Editing a nanobody against an ESAT-6-like protein

The target is an ESAT-6-like protein from Bacillaceae, or possibly one domain of it. Its binding site is almost entirely helical, with hydrophobic side chains set among acidic and basic ones. All structures and binding outcomes here are computed rather than measured.

Target sequence: MAGLIRVTPDELERVAAEYRKAGGDIEGILGHIDGLMVNLDGVWDGEAKGAFFEQYDELKEPFRRMHELMEEIHLQLDSTANALRGADADIASQIRR

Starting nanobody: QVQLVESGGGLVQAGGSLRLSCAASGFTSNNYFVHWYRQAPGKEREWVAAINVADGTTHYADSVKGRFTISRDNAKNTVYLQMNSLKPEDTAVYYCNVRIFPPLGPIENYWGQGTQVTVSA

Co-folded model of the target and the binder:
Amino acid sequence: MAGLIRVTPDELERVAAEYRKAGGDIEGILGHIDGLMVNLDGVWDGEAKGAFFEQYDELKEPFRRMHELMEEIHLQLDSTANALRGADADIASQIRR
Amino acid sequence: QVQLVESGGGLVQAGGSLRLSCAASGFTSNNYFVHWYRQAPGKEREWVAAINVADGTTHYADSVKGRFTISRDNAKNTVYLQMNSLKPEDTAVYYCNVRIFPPLGPIENYWGQGTQVTVSA
């Protein structure tokens, strides 16, 4: 079992980038749907318009929370990778002395 | 900071013309409609016209088609409502309104303070 370090800083950053991409994809989908809502805002003059946009805003909230989670995971993994690199550098410096 | 400021209201005789302005500032989006609404005393607010600031698409209420023209000047971030052949029933406070759909935030809805239009017989 010697040499079983299964997670490297580079691997953590690679996985972090996947979460950053997932967050960007969520934002892109929401941006596209928001463009459709702008079009509805322009063509729709009815009493139900306000209620419809309120419902849309409520349904959008879980997607905003998921985007926040993807961003937090991305930042945590990058932070962990940086901490591991710092620890390796400190150990190497102490050995040289 | 987001602001909408209407101007250009006043007193005019029936058959006359006015041009209203809606100056917009502080918006981070470039794809939205600017709407004009009007409200006479004791009546419900009535939608009048709209223009998309990105592509210039326009829509009009039936009551104003052929008499009112909405236009934009994006260099000045200003939307205009040209009102011709005015009638006493056009008397109202005129408001501009913008709804914004941020991808990662709640819907935003902004109103100006209004400008009075009075059309005398």
């Amino acid at each position: 079992m010697a040499g079983l370090i299964r997670v490297t800083p580079d691997e953590l950053e690679r996985v972090a980038a996947e979460y950053r991409k997932a967050g960007g994809d969520i934002e892109g989908i929401l941006g596209h749907i928001d463009g459709l809502m702008v079009n509805l805002d322009g063509v729709w003059d009815g009493e139900a318009k306000g209620a419809f946009f309120e419902q849309y805003d409520e349904l959008k909230e879980p997607f905003r929370r998921m985007h926040e989670l993807m961003e937090e995971i991305h930042l945590q993994l990058d932070s962990t990778a940086n901490a591991l690199r710092g620890a390796d550098a400190d150990i190497a410096s102490q050995i040289r002395r | 900071q987001v602001q909408l400021v209407e101007s250009g209201g006043g007193l005019v005789q029936a058959g006359g013309s006015l041009r209203l302005s809606c100056a917009a500032s502080g918006f981070t989006s470039n794809n939205y409609f600017v709407h004009w609404y009007r409200q006479a005393p004791g009546k419900e607010r009535e939608w009048v016209a709209a223009i998309n600031v990105a592509d210039g698409t326009t829509h009009y209420a039936d009551s104003v088609k052929g008499r009112f023209t909405i236009s934009r000047d994006n260099a000045k971030n200003t939307v205009y409502l040209q009102m011709n052949s005015l009638k006493p029933e056009d008397t109202a406070v005129y408001y501009c309104n913008v709804r914004i759909f941020p991808p990662l935030g709640p819907i935003e809805n902004y109103w100006g303070q209004g400008t009075q239009v009075t059309v005398s017989a």

Numbering runs sequentially along each chain, not by an antibody scheme. Every edit is to the nanobody, and each mutant builds on the best design so far.

Does the Pro102Ser/Leu104Tyr mutant bind more tightly than the starting design?

Result: No, it is predicted to bind less tightly. In CDR3, Ser102 keeps the backbone hydrogen bond to target Lys60. Tyr104 adds target Leu30 and Arg64 to leucine's partners, Glu27 and His67, and gains hydrogen bonds. However, binder Pro103 leaves target Gly31, suggesting that the loop shifts unfavorably.

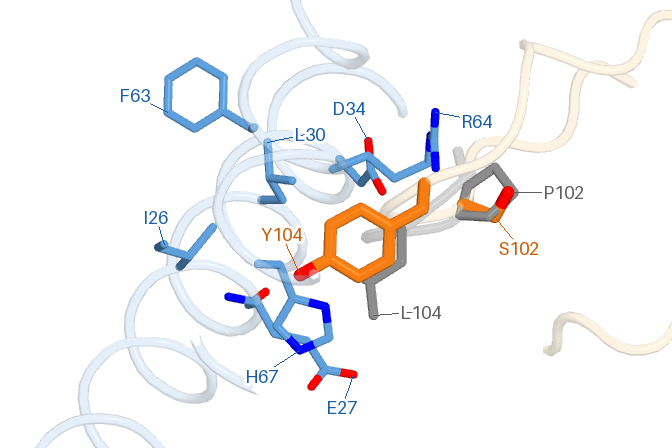
Pro102Ser/Leu104Tyr near target Glu27, Leu30 and His67, with old side chains gray, new ones orange and target residues blue. The close-ups each come from a single predicted structure, whose polar contacts are dashed; only those that persist from model to model count as bonds in the text.

Would you expect Tyr32Trp/Arg99Lys/Leu104Val to destabilize the complex?

Result: Yes, it is likely destabilized severely. Binder Arg99 had a salt bridge to target Asp41 and rested against Phe53, while Tyr32 in CDR1 only grazed target Val38. The mutant cannot be placed reliably, so its contacts are unknown.

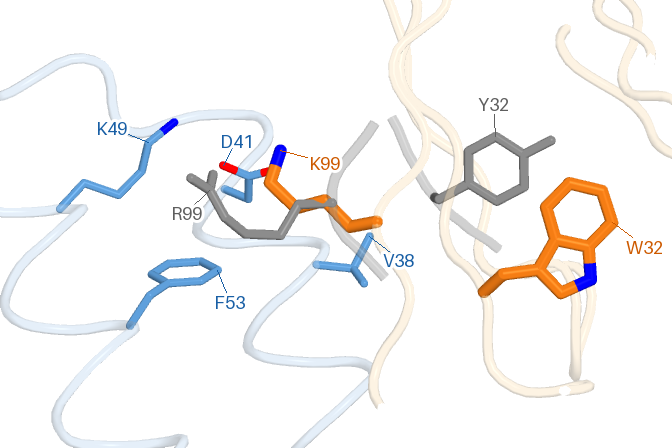
Tyr32Trp/Arg99Lys with target Val38, Asp41 and Phe53.

Any binding penalty from Tyr32Val/Pro103Ile?

Result: Yes, a large predicted penalty. Pro103 lay against target Gly31, and its ring may stiffen CDR3, but no dependable model of the mutant complex supports that explanation.

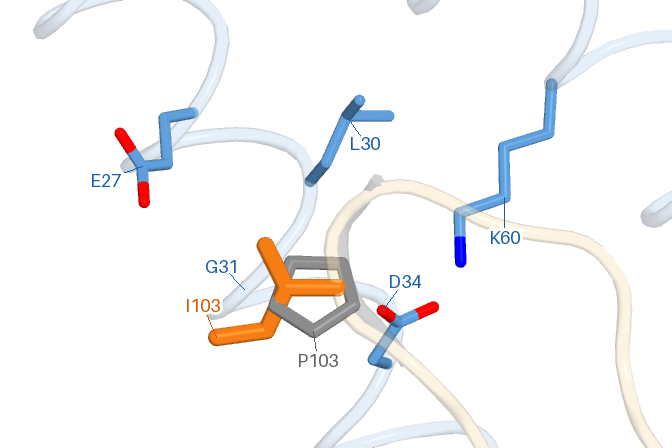
Pro103Ile with target Leu30, Gly31 and Lys60.

If the best design so far acquires Pro102Ala/Leu104Tyr, which way does binding move?

Result: Downward, the prediction says. Ala102 keeps the backbone bond to target Lys60, Tyr104 again widens its contacts, and binder Pro103 again loses target Gly31. Serine and alanine fare alike, so the tyrosine, the loss of proline or both could be responsible.

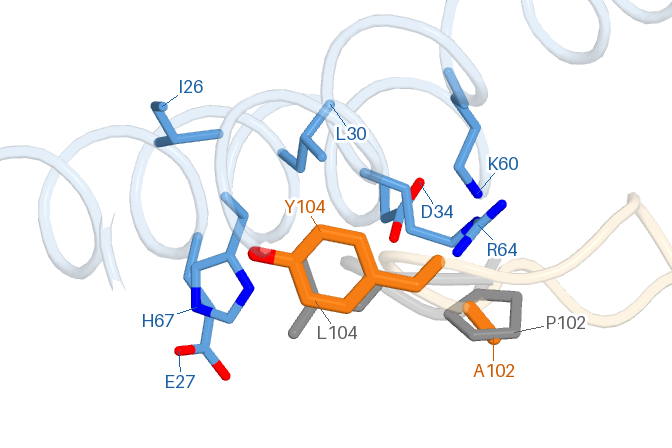
Pro102Ala/Leu104Tyr with target Glu27, Lys60 and His67.

Does Pro102Asn/Ile107Ser bind more tightly than the best design so far?

Result: Yes, tighter binding is predicted, and both edits are carried forward. Asn102 adds a backbone hydrogen bond with target Asp34. Ser107, also in CDR3, trades isoleucine's packing against target Phe53 and Asp57 for an extra hydrogen bond to Asp57. Polar residues may suit this charged surface, even though binder Arg99 loses its salt bridge.

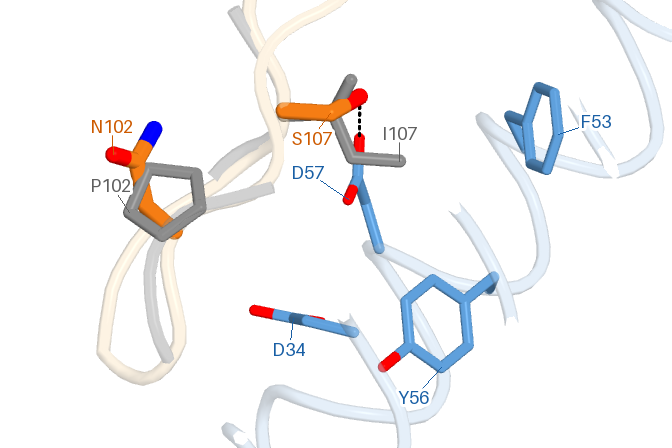
Pro102Asn/Ile107Ser with target Asp34, Phe53 and Asp57.

Would you expect Phe33Leu/Pro103Tyr to destabilize the complex?

Result: Yes, strong destabilization is predicted, with no trustworthy bound arrangement. Phe33 in CDR1 covered target Val38 and Gly42, while Pro103 fitted against target Leu30 and Gly31. Tyrosine may be too bulky there, although neither edit is tested alone.

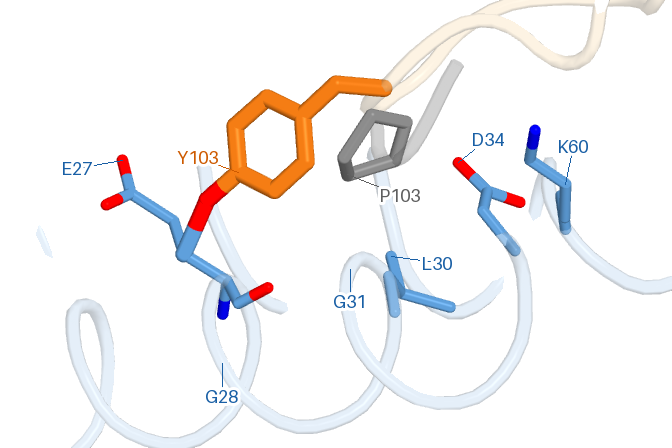
Pro103Tyr with target Glu27, Leu30 and Gly31.

Is there a binding cost to Arg99Gln/Leu104Lys?

Result: Yes, a heavy computed cost. Arg99 touched target Phe53, and Leu104 met target Glu27 and His67. Lysine could in principle pair with that glutamate, but the mutant's placement is too uncertain to tell.

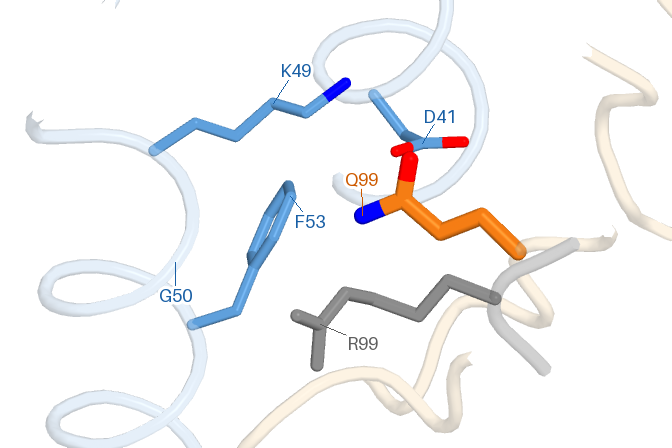
Arg99Gln overlaid on the earlier design's pose, with target Asp41 and Phe53.

Where would binding go with Tyr32Gly/Arg99Gln/Ser107Gly?

Result: Sharply downward, by prediction. Glycine removes the Ser107 hydroxyl that bonded to target Asp57, and the new glycines may loosen CDR1 and CDR3. No convincing complex emerges to separate these effects from the loss of Arg99.

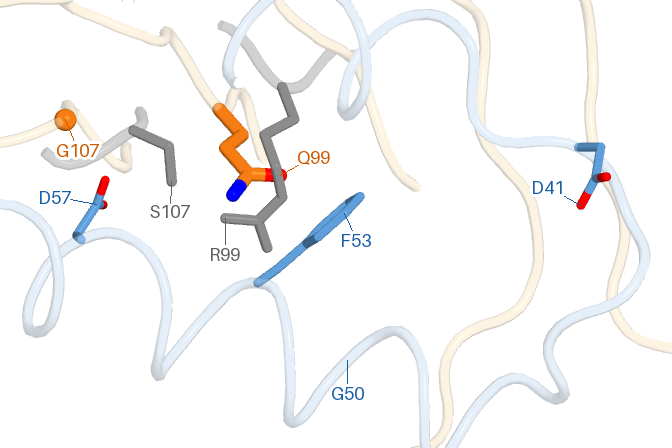
Arg99Gln/Ser107Gly with target Phe53 and Asp57.

Does Phe101Trp/Leu104Val tighten binding?

Result: No, predicted binding is far weaker. Trp101 in CDR3 keeps phenylalanine's target partners, Asp34, Met37, Val38, Phe53 and Tyr56, and adds Asp41. The shorter Val104 holds no lasting contact, and binder Pro103 leaves target Leu30 and Gly31. Releasing the loop tip may explain the drop, though either edit could cause it.

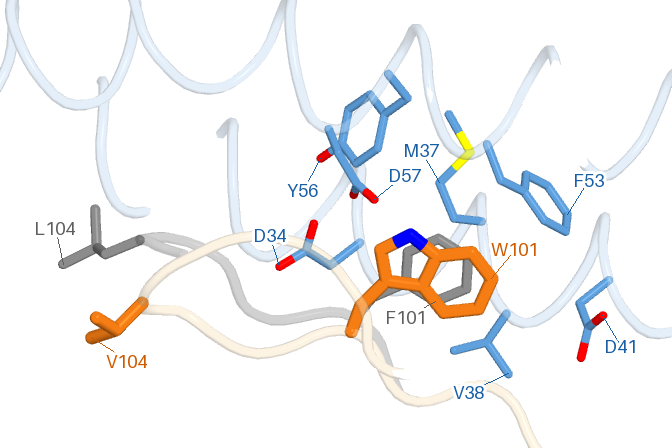
Phe101Trp/Leu104Val with target Met37, Val38, Phe53 and Tyr56.

Should Asn52Thr/Gly105Glu destabilize the complex?

Result: Yes, it is likely destabilized. Thr52 in CDR2 loses asparagine's faint contact with target Val38. Gly105 made backbone hydrogen bonds to target Lys60 and Arg64, whereas Glu105 keeps only the former. Despite the positive charges nearby, this part of CDR3 may prefer glycine's flexibility.

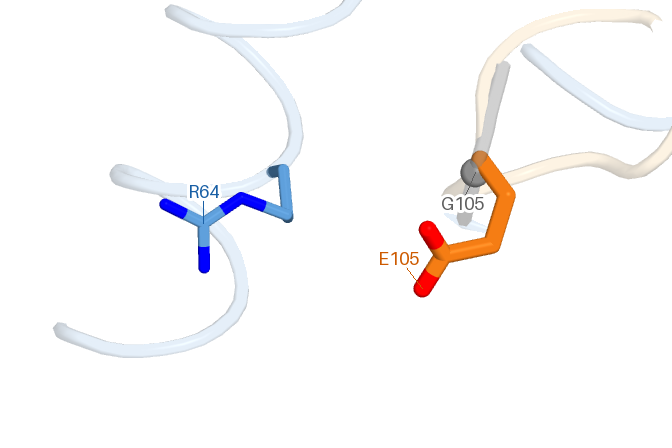
Gly105Glu with target Arg64.

Any binding penalty from Tyr32Ile/Phe101Arg?

Result: Yes, a steep one is predicted, and the mutant's position is unresolved. Phe101 sat among target Met37, Val38, Phe53 and Tyr56, a hydrophobic patch that probably suits charged arginine poorly. Replacing Tyr32 may also contribute.

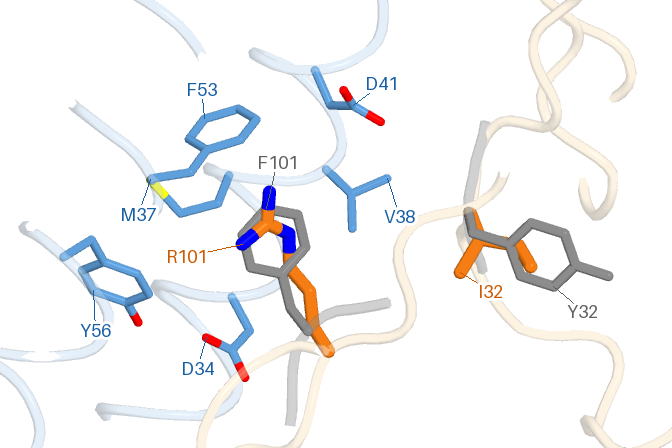
Tyr32Ile/Phe101Arg with target Met37, Val38 and Phe53.

If the best design so far gains Pro103Phe/Leu104Tyr, which way does binding move?

Result: It is expected to fall. Phe103 keeps target Leu30, loses Gly31 and reaches Glu27, Arg64 and His67. Tyr104 merely brushes target Arg64. The phenylalanine seems to take over leucine's former place, leaving tyrosine little to do.

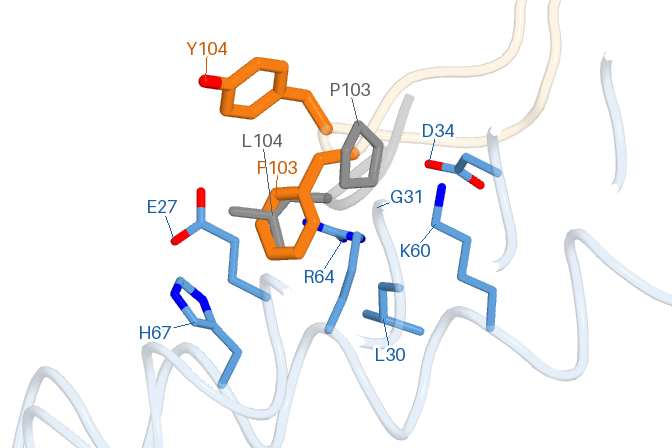
Pro103Phe/Leu104Tyr with target Glu27, Leu30, Arg64 and His67.

Does the Arg99Thr/Pro106Val mutant hold the target more tightly?

Result: No, far less tightly in the prediction. Threonine may be too short to replace Arg99 against target Phe53, while Pro106 in CDR3 only skimmed target Asp57 and Arg64. Without a reliable bound structure, the cause stays open.

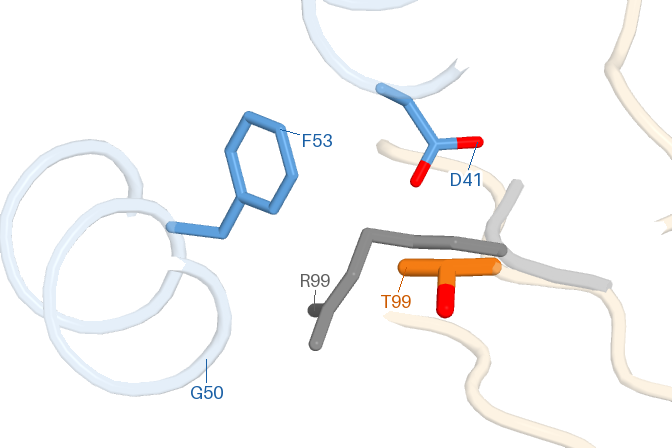
Arg99Thr overlaid on the earlier design's pose, with target Asp41 and Phe53.

Would you expect Phe33Leu/Pro106Leu/Ser107Asp to destabilize the complex?

Result: No, it is likely stabilized, and all three edits are carried forward. Asp107 keeps the backbone bond to target Asp57 and gains salt bridges to target Lys60 and Arg64, which plausibly outweigh repulsion from nearby Asp34 and Asp57. Binder Asn102 and Pro103 also gain backbone bonds to target Arg64. Leu33 retains target Val38 but loses Gly42, and Leu106 remains peripheral. The salt bridges are an appealing explanation, but no edit is isolated.

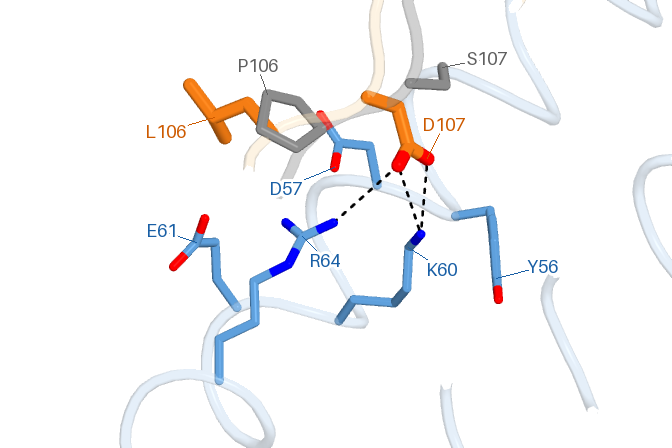
Pro106Leu/Ser107Asp with target Asp57, Lys60 and Arg64.

Does Arg99Lys/Leu104Tyr carry a binding penalty?

Result: Yes, a large computed penalty. The edits replace the side chains meeting target Phe53, Glu27 and His67. Preserving the charge at binder position 99 does not rescue this pair, and the new contacts cannot be read with confidence.

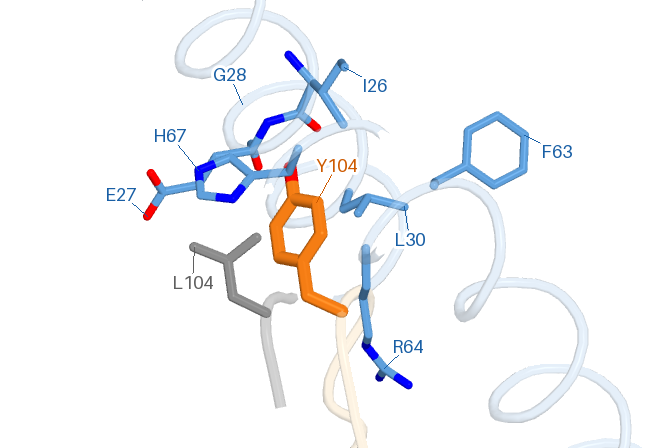
Leu104Tyr overlaid on the earlier design's pose, with target Glu27, Arg64 and His67.

Which way would binding move with Arg99Gly/Leu106Pro/Asp107Ile?

Result: Far downward, as modelled. Gly99 loses target Phe53, and Pro106 stays marginal. Ile107 regains packing against target Phe53 but gives up the salt bridges, while binder Asn102 and Pro103 lose their bonds to target Arg64. Losing that polar network probably contributes.

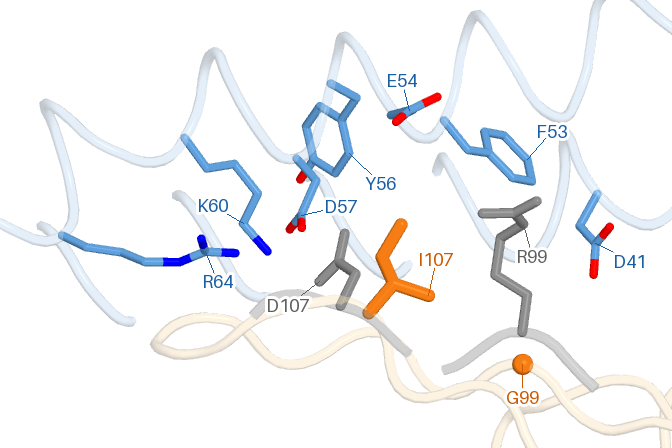
Arg99Gly/Asp107Ile with target Phe53, Asp57, Lys60 and Arg64.

The best design overall carries Phe33Leu/Pro102Asn/Pro106Leu/Ile107Asp. It is predicted to bind far better than the start, with a confidently modelled interface.

Final sequence: QVQLVESGGGLVQAGGSLRLSCAASGFTSNNYLVHWYRQAPGKEREWVAAINVADGTTHYADSVKGRFTISRDNAKNTVYLQMNSLKPEDTAVYYCNVRIFNPLGLDENYWGQGTQVTVSA

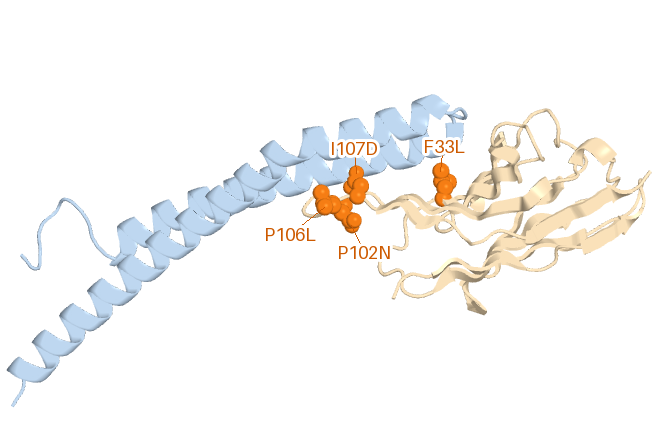
The whole final complex, with the target pale blue, the binder pale orange and side chains that differ from the start as orange spheres.

The predictions favor an interface carried by CDR3. They support Phe101 on the hydrophobic patch around target Met37 and Phe53, compact Pro103 against target Leu30 and Gly31, and Leu104 beside target Glu27 and His67. They also favor Arg99 against target Phe53, backbone bonds from Asn102 and Gly105 to target Arg64, and an acidic residue at 107 facing target Lys60 and Arg64. Outside CDR3, binder Leu33, His35, Trp47 and His59 meet target Val38, Asp41, Asp45 and Gly42, respectively.

The predictions discourage bulk at binder position 103 and replacement of Tyr32, Arg99, Phe101, Leu104 or Gly105. Because edits always come in combination, these are cautions rather than verdicts on single residues.